Reshaping an antibody Fv against 60S ribosomal protein L27

Target, eukaryotic 60S ribosomal protein L27: MVKFLKPGKVVILLSGRYAGKKAVIVQNKDDGSSLRPYGHAVVVGLSKEPRKVIRKISQKKQARRSSIKTFIKTVNYQHMMPTRYTLDVDLKNVISAEALETATKKTEARKEAKKLLEEKFKSGKNRWFFSKLRF

Starting antibody: VH: QVQLQQSGAELVKPGASVKLSCKASGYTFTNYSMYWVKQRPGQGLEWIGEINPVYGTRNFNEKFKSKATLTVDKSSSTAYMQLSSLTSEDSAVYYCTRMFFPLYWGQGTLVTVSA VL: DIQMTQSPASLSVSVGETVTITCRASENIKIFLAWYQQKQGKSPQLLVYAVGLRGDGVPSRFSGSGSGTQYSLKINSLQSEDFGSYYCQHFSLSSSTFGGGTKLEIK

Predicted complex (target, then binder):
């Protein structure tokens, strides 16, 4: 059987502070762990989506409109809704067990993820991931 | 391939109980909750409740809270629904469905309650 | 409990027409809405989830839209295999409610 939840899969979160937000799976634990005896994944998501880039405005204004905010969270499989979309961005080098050990390391991981995702947005690829879901 | 195989049709008398089964295969049973849905002939779908297979916690539509009992057997990857004190109002097709996505439905179990 | 009011209850249309079915929720249900098709004697099949995401293998003539309390399923250029019953569903981690259904008949 083809594994449906895997790194790069785009999901929508169903609960918590980031309910309704889009995220991408970075790491899976399909068999769980002693502390989390259920399938779960580390995800990187958008807490603030970028706005449309308008070519006629200043470079400063374009940079502000294209900025995003990210989050990193461990999410139970039952609390995510997978989509057909994938995001081909190499986030494994930014998100590791070591990167999540301290608040400082986690903040640095979010900053690097933000950079990589902003580059992907500016390339014009993965438009659906970067769009804001209305509700 | 994900499959939800439900038990066969039941013909039961009013006042009796019946226990329906839903055997899951093709996925890790404990990673997804199981929903149960009722459909009376010629009528729409009603959500009965759900069970979390890890902890056995349940959530019910209030209409069915005293009617249905949901359990799981993790070792056989099987969910069960027992319906008690059957009346003609309980005659329906009952579906199990796996939440969430991809979303899969069992084939349904017809329960007929007749005097 | 969230209530879902689905309309119309039935609809008789010809192949090639465009159909719109609506659901109204008793409160804001955000993106937590799905649409199902059920053919007679069969289990329901997912058409659309998260308001506008099509399920696997669902033709592009099916589209969902809406926000807040008002949601719609649109079927462009109806095909003969599209007749049957349609249901909206609100879902959350703790509860779910289906709309009353729409029976779509070919004229």
């Amino acid at each position: 059987m083809v594994k449906f939840l895997k790194p790069g899969k785009v999901v929508i979160l169903l609960s918590g502070r980031y309910a309704g937000k889009k995220a991408v799976i970075v790491q899976n634990k399909d068999d769980g762990s002693s502390l989390r005896p259920y399938g779960h994944a580390v995800v990187v998501g958008l807490s603030k989506e970028p706005r449309k880039v308008i070519r006629k405005i200043s470079q400063k204004k374009q940079a502000r409109r294209s900025s995003i905010k990210t989050f990193i969270k461990t999410v139970n499989y039952q609390h995510m809704m997978p989509t057909r979309y994938t995001l081909d961005v190499d986030l494994k080098n930014v998100i590791s067990a070591e990167a999540l050990e301290t608040a400082t390391k986690k903040t640095e991981a979010r900053k690097e993820a933000k950079k990589l995702l902003e580059e992907k947005f500016k390339s014009g690829k993965n438009r659906w991931f970067f769009s804001k879901l209305r509700f | 391939q994900v499959q939800l195989q439900q038990s066969g049709a039941e013909l039961v008398k009013p006042g009796a109980s019946v226990k329906l089964s839903c055997k899951a295969s093709g996925y890790t049973f404990t990673n997804y909750s199981m929903y149960w849905v009722k459909q009376r002939p010629g009528q729409g779908l009603e959500w009965i409740g759900e069970i979390n297979p890890v902890y056995g916690t349940r959530n019910f539509n209030e209409k069915f809270k005293s009617k249905a009992t949901l359990t799981v057997d993790k070792s056989s990857s099987t969910a069960y629904m027992q319906l008690s004190s059957l009346t003609s109002e309980d005659s329906a097709v009952y579906y199990c469905t796996r939440m969430f996505f991809p979303l899969y439905w069992g084939q349904g179990t017809l329960v007929t309650v007749s005097a | 409990d969230i209530q879902m009011t689905q309309s119309p209850a039935s609809l008789s249309v010809s192949v090639g027409e465009t159909v719109t079915i609506t659901c109204r929720a008793s409160e804001n249900i955000k993106i937590f809405l799905a649409w199902y098709q059920q053919k007679q004697g069969k289990s329901p099949q997912l058409l659309v989830y998260a308001v506008g995401l099509r399920g696997d293998g669902v033709p592009s003539r099916f589209s969902g839209s809406g926000s807040g309390t008002q949601y719609s399923l649109k079927i462009n250029s109806l095909q003969s295999e599209d007749f049957g019953s349609y249901y909206c569903q609100h879902f959350s981690l703790s509860s779910s409610t289906f709309g009353g259904g729409t029976k779509l008949e070919i004229k």

The site combined a hydrophobic patch around Leu14, Met81, Leu133 and Phe135 with a more polar region around Asp30, Tyr77 and Gln78. Target residues carry no prefix, while H: and L: mark the antibody's heavy and light chains, each numbered sequentially. All structures and binding outcomes were predicted from models, and none was measured.

Candidate 1 had isoleucine in place of H:Thr28, which lacked a steady contact, and leucine in place of H:Val54, which grazed Pro37 and Tyr38. Under these substitutions, predicted affinity moved upward, and this became the working design. The isoleucine rested against Asp30 and the leucine against Tyr38, suggesting that longer side chains closed gaps at the rim.

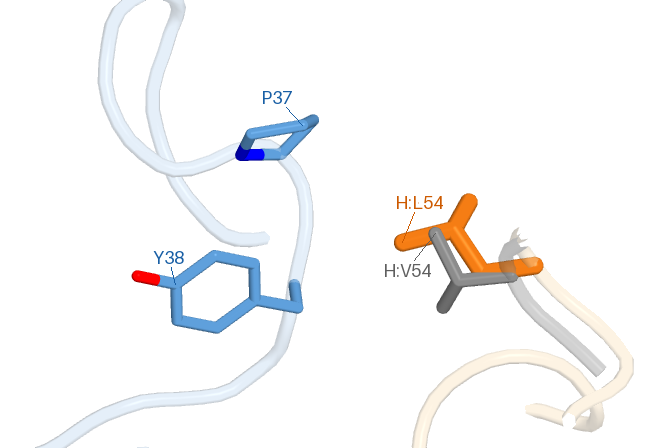
Leucine (orange) in place of H:Val54 (gray), beside target Pro37 and Tyr38 (blue). Here and below, any dashes link polar atoms that lie close in one sampled model; the discussion ignores those that don't recur across predictions.

Candidate 2 had serine in place of H:Asn52, lysine in place of H:Pro102 and tyrosine in place of L:Phe32. The asparagine had brushed Gln78, while the others lay against Phe4 and Leu14, respectively. Predicted affinity turned out far lower. The complex could not be modelled reliably, so contacts offered no explanation.

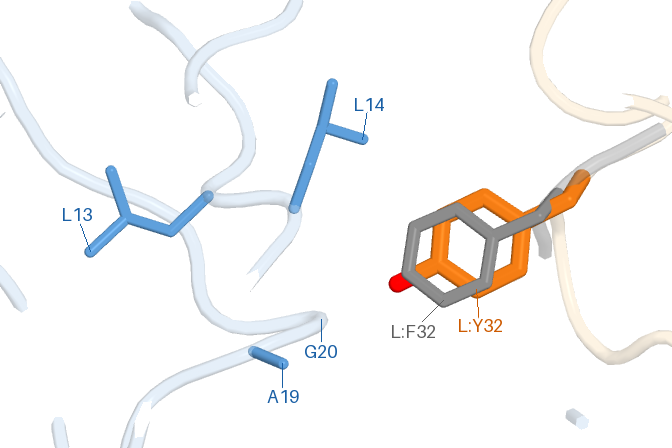
Tyrosine in place of L:Phe32, with Leu13, Leu14, Ala19 and Gly20.

Candidate 3 had leucine in place of both H:Asn52, near Gln78, and H:Phe101, which covered Met81 and Pro82, plus valine in place of L:Lys30, which touched Phe135. Introducing them sharply lowered predicted affinity. No trustworthy binding arrangement emerged, leaving the cause unresolved.

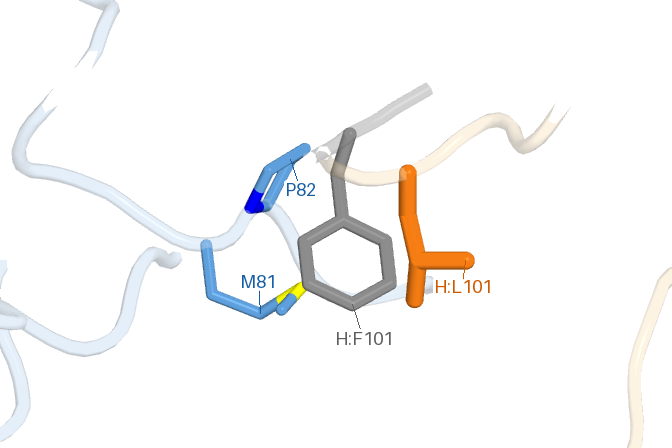
Leucine in place of H:Phe101, with Met81 and Pro82.

Candidate 4 had phenylalanine in place of H:Tyr32, which leaned on Tyr77, and threonine in place of H:Arg58, which had no lasting partner. Predicted affinity hardly moved, and the working design stayed. The new ring still met Tyr77 and the threonine remained unengaged, so the tyrosine hydroxyl appeared dispensable.

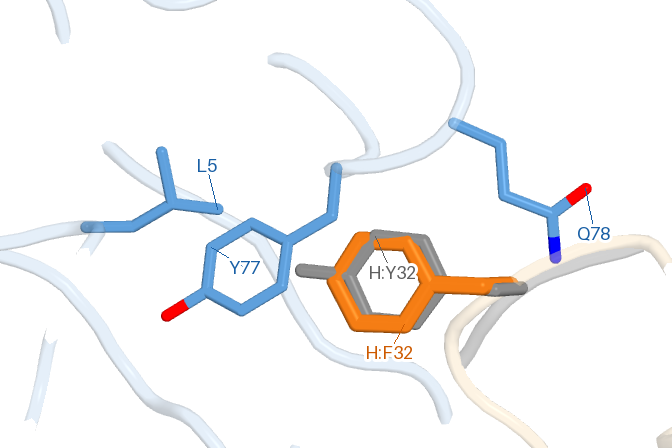
Phenylalanine in place of H:Tyr32, with Leu5, Tyr77 and Gln78.

Candidate 5 had valine in place of H:Ile28 (against Asp30), isoleucine in place of H:Tyr55 (grazing Pro37 and Tyr38) and leucine in place of L:Phe91 (against Met81). Computed affinity turned out lower. Valine only skimmed Asp30 and Asp31, the other two disengaged, and H:Ser33 lost its hydrogen bonds to Gln78. The smaller side chains probably lacked reach.

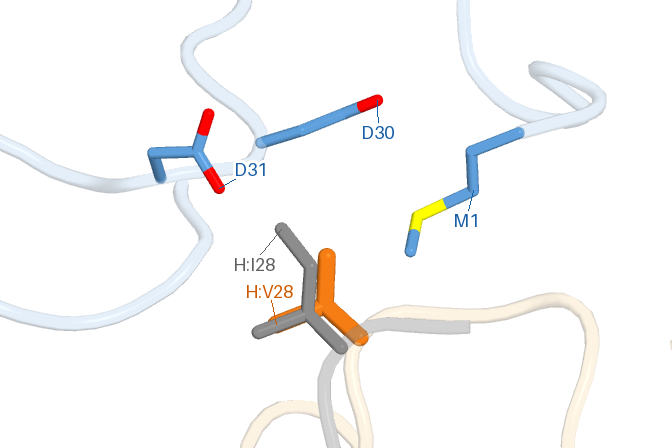
Valine in place of H:Ile28, with Asp30 and Asp31.

Candidate 6 had phenylalanine in place of H:Tyr32 (against Tyr77), proline in place of H:Phe100 (against Leu14) and valine in place of L:Ile31 (against Ile12, Gly20 and Phe135). Introducing them raised predicted affinity, and all were carried forward. H:Phe32 added Leu5 to its contacts, H:Pro100 added Gln78, and L:Val31 settled on Leu133 and Phe135. Nearby, L:Asn28 gained a hydrogen bond to the Phe135 backbone. Together, the trimmer residues may have let the loops sit closer.

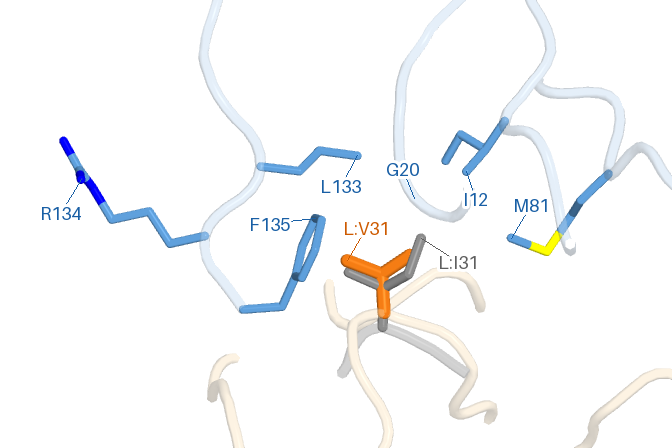
Valine in place of L:Ile31, with Ile12, Leu133 and Phe135.

Candidate 7 had threonine in place of H:Arg58 and phenylalanine in place of H:Pro102, both then without steady contacts, plus leucine in place of L:Arg54, near the similarly charged Arg84. Modelled affinity stayed about level, and none was kept. The heavy-chain positions remained unengaged and leucine merely brushed Arg84, suggesting that the repulsion had cost little.

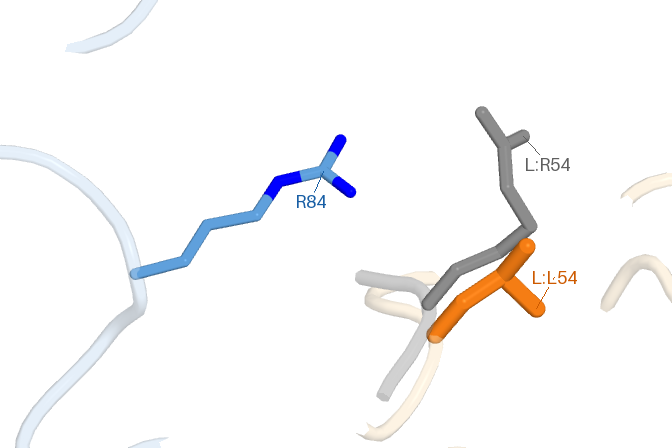
Leucine in place of L:Arg54, with Arg84.

Candidate 8 had arginine in place of H:Tyr55, which skimmed Pro37 and Tyr38, and asparagine in place of L:Phe91, which covered Met81. Predicted affinity came out lower. Neither newcomer held a contact. Losing the ring against methionine was a plausible cause, as in candidate 5, although H:Tyr55 changed both times.

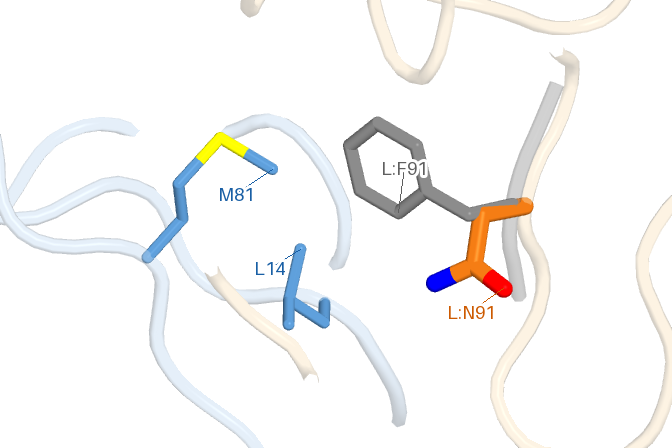
Asparagine in place of L:Phe91, with Leu14 and Met81.

Candidate 9 had tryptophan in place of H:Phe32, which touched Leu5 and Tyr77, and leucine in place of L:Arg54, beside Arg84. Introducing them left predicted affinity about the same, and neither was adopted. Tryptophan kept Leu5 but lost Tyr77, while leucine grazed Arg84. A larger ring seemed to offer no advantage.

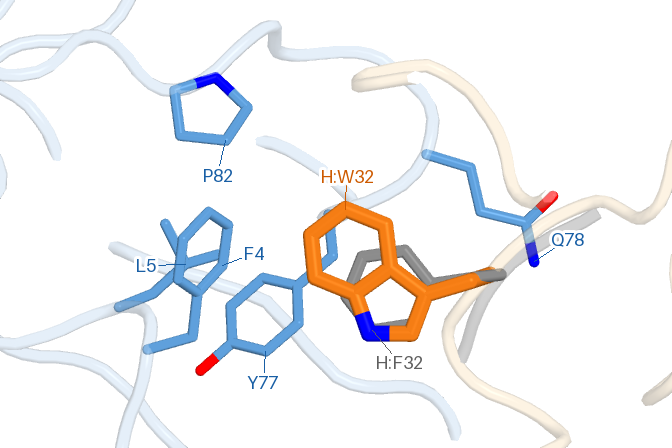
Tryptophan in place of H:Phe32, with Leu5 and Tyr77.

Candidate 10 had leucine in place of H:Phe101 (against Pro82), serine in place of H:Pro102 (unengaged) and valine in place of L:Leu93 (against Leu14, Ser15 and His79). Predicted affinity moved upward, making this the working design. H:Leu101 met Met81, L:Val93 retained Leu14 and His79, and L:Phe32 gained Gly20. The serine found no partner, but neighbouring H:Leu103 reached Val2 and Lys3, perhaps because the third heavy-chain loop had resettled.

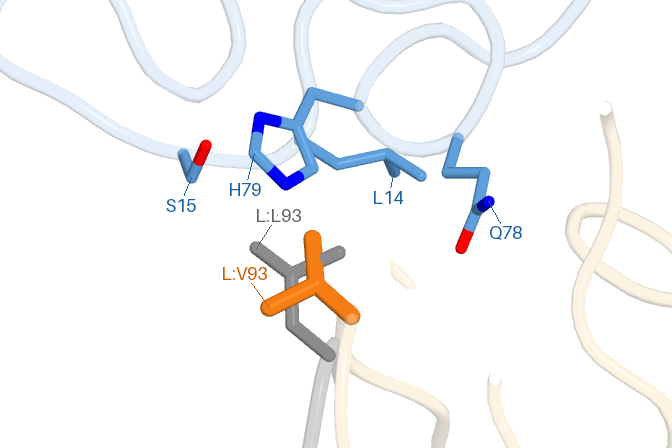
Valine in place of L:Leu93, with Leu14, Ser15 and His79.

Candidate 11 had tryptophan in place of both L:Asn28 (hydrogen-bonded to the Phe135 backbone) and L:Leu53 (against Thr83, Tyr85 and Trp128), plus arginine in place of L:Val93 (against Leu14 and His79). Computed affinity turned out much lower. L:Trp28 lost the bond, and L:Trp53 traded Trp128 for Ile12, Lys22 and Leu133. Arginine hydrogen-bonded to His79 but left Leu14. The bulkier set apparently fitted poorly despite its new contacts.

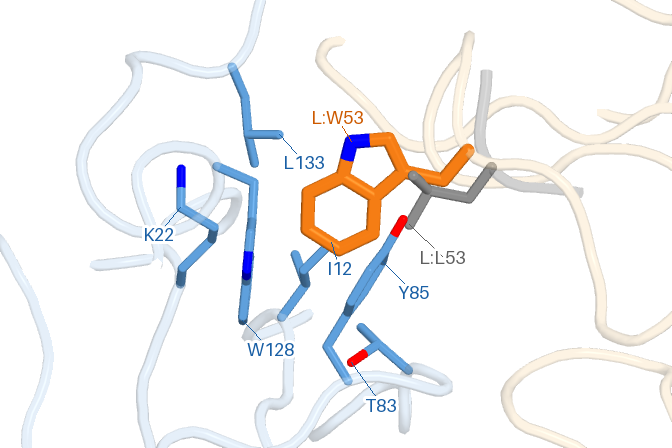
Tryptophan in place of L:Leu53, with Thr83, Tyr85 and Trp128.

Candidate 12 had glutamine in place of L:Phe32, which nestled among Leu13, Leu14, Ala19, Gly20 and Met81, and glutamate in place of L:Val93, which touched Leu14 and His79. Introducing them greatly lowered predicted affinity. Glutamine hydrogen-bonded to the Leu14 backbone, and glutamate to Ser15 and His79. These bonds probably could not repay the lost hydrophobic packing and the cost of stripping water from polar groups.

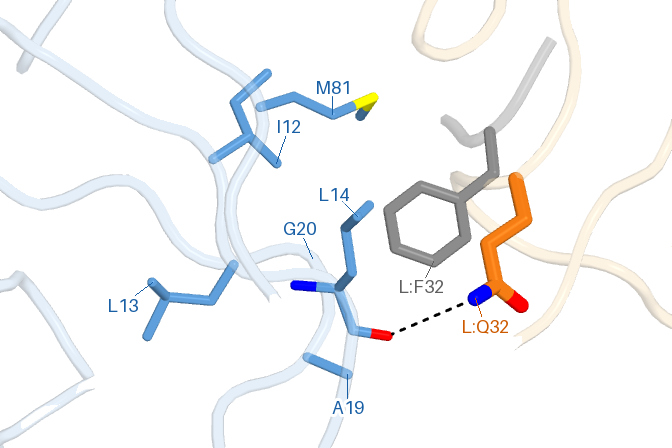
Glutamine in place of L:Phe32, with Leu14, Gly20 and Met81.

Candidate 13 had phenylalanine in place of H:Leu101 (against Met81), isoleucine in place of L:Val31 (against Leu133 and Phe135) and leucine in place of L:Val93 (against Leu14 and His79). Under these reversions, predicted affinity moved downward. Each larger residue touched more of the target, yet H:Pro100 lost Gln78, H:Leu103 lost Lys3, and L:Asn28 lost its bond to Phe135. Extra bulk may have displaced neighbours.

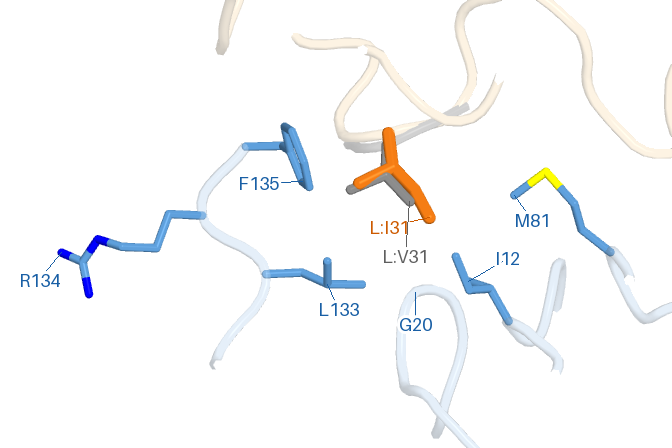
Isoleucine in place of L:Val31, with Ile12, Met81, Leu133 and Phe135.

Candidate 14 had alanine in place of H:Ser33 (hydrogen-bonded to Gln78), tryptophan in place of H:Asn52 (brushing Gln78) and serine in place of L:Asp56 (hydrogen-bonded to the Val2 backbone). Modelled affinity came out far lower. Tryptophan lay against Gln78, but both bonds vanished and H:Leu103 left Val2 and Lys3. Packing seemed a poor replacement for those polar contacts.

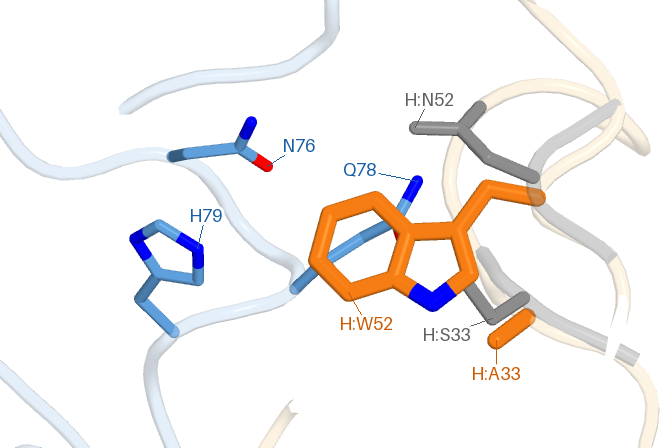
Tryptophan in place of H:Asn52 and alanine in place of H:Ser33, with Gln78.

Candidate 15 had threonine in place of H:Asn31, which touched Tyr77 and hydrogen-bonded to the Asp30 and Gly39 backbones, plus leucine in place of both H:Asn52 (near Gln78) and L:Asp56 (bonded to Val2). Introducing them steeply lowered predicted affinity. H:Leu52 met Gln78, but threonine made only glancing contacts and L:Leu56 disengaged. The missing backbone bonds likely contributed.

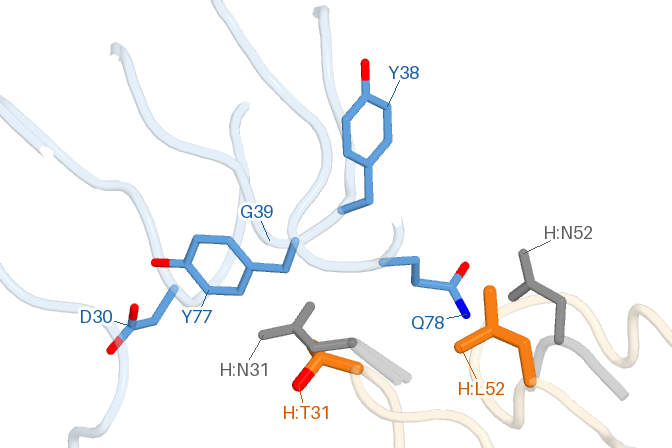
Threonine in place of H:Asn31 and leucine in place of H:Asn52, with Asp30, Gly39 and Gln78.

Candidate 16 had tyrosine in place of L:Phe32, in the patch around Leu14, and methionine in place of framework residue L:Tyr49, which touched Val2 and Thr83 and hydrogen-bonded to the Arg84 backbone. Predicted affinity moved downward. L:Tyr32 bonded to the Leu13 and Gly20 backbones but packed against Leu14 alone, while methionine met Met81 and Thr83 without the Arg84 bond. The added hydroxyl may have unseated a snug ring.

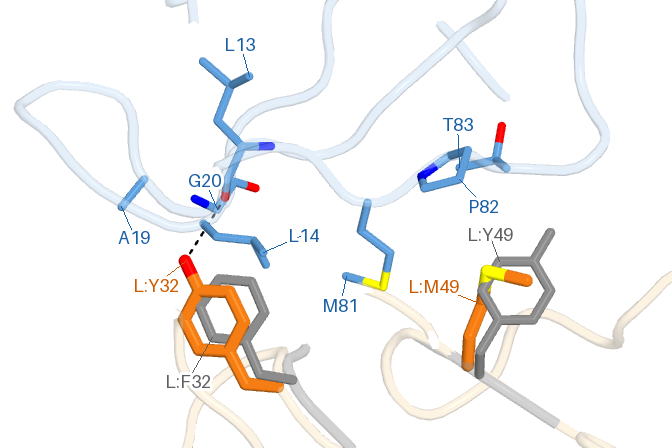
Tyrosine in place of L:Phe32 and methionine in place of L:Tyr49, with Leu14, Met81 and Thr83.

Candidate 17 had threonine in place of H:Asn31 (bonded to Asp30 and Gly39), glutamine in place of H:Phe32 (against Leu5 and Tyr77) and histidine in place of H:Ser33 (bonded to Gln78). Computed affinity turned out far lower. Threonine touched Tyr77 and histidine touched Gln78, but without the original hydrogen bonds, and glutamine only grazed the target. New bonds from H:Thr30 and H:Asn52 to Gln78 apparently could not compensate.

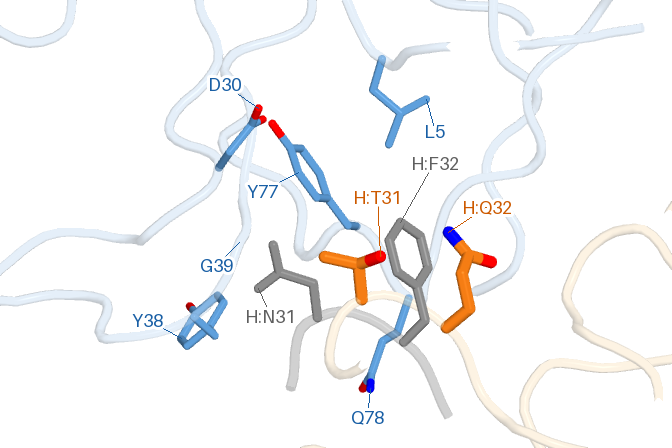
Threonine in place of H:Asn31 and glutamine in place of H:Phe32, with Leu5, Asp30 and Tyr77.

Candidate 10 was the best overall, predicted to bind far better than the start. Its substitutions gave H:Ile28, H:Phe32, H:Leu54, H:Pro100, H:Leu101, H:Ser102, L:Val31 and L:Val93.

Its sequence: VH: QVQLQQSGAELVKPGASVKLSCKASGYIFTNFSMYWVKQRPGQGLEWIGEINPLYGTRNFNEKFKSKATLTVDKSSSTAYMQLSSLTSEDSAVYYCTRMPLSLYWGQGTLVTVSA VL: DIQMTQSPASLSVSVGETVTITCRASENIKVFLAWYQQKQGKSPQLLVYAVGLRGDGVPSRFSGSGSGTQYSLKINSLQSEDFGSYYCQHFSVSSSTFGGGTKLEIK

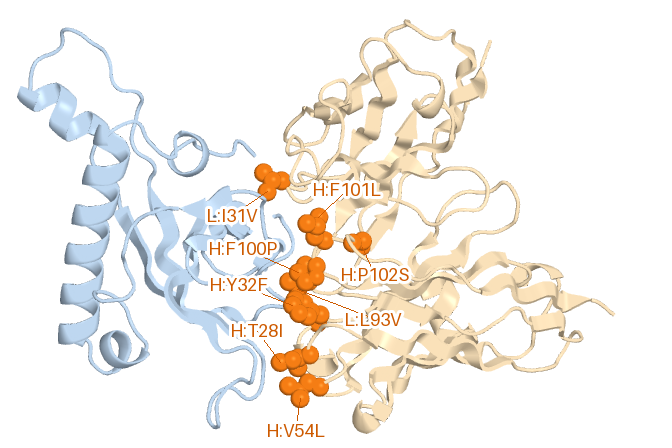
The whole complex, with the target pale blue, the antibody pale orange and substituted side chains as orange spheres.

Over Leu14 and Met81, the predictions favored phenyl rings at L:32 and L:91, accompanied by compact nonpolar residues: H:Pro100, H:Leu101 and L:Val93, with L:Val31 on Leu133 and Phe135. They also favored an aromatic H:32 near Leu5 and Tyr77, and enough aliphatic reach at H:28 and H:54 to meet Asp30 and Tyr38. Around this packing, they preferred small polar residues at H:31, H:33 and H:52 facing Asp30, Gly39 and Gln78, and hydrogen bonds to the target backbone from L:Asn28, L:Tyr49 and L:Asp56.

The predictions disfavored polar groups at L:32 or L:91, charge at L:93, bulk beside Gln78, and trading established hydrogen bonds for more contact. Because substitutions always came in groups, each single-position preference remained an inference.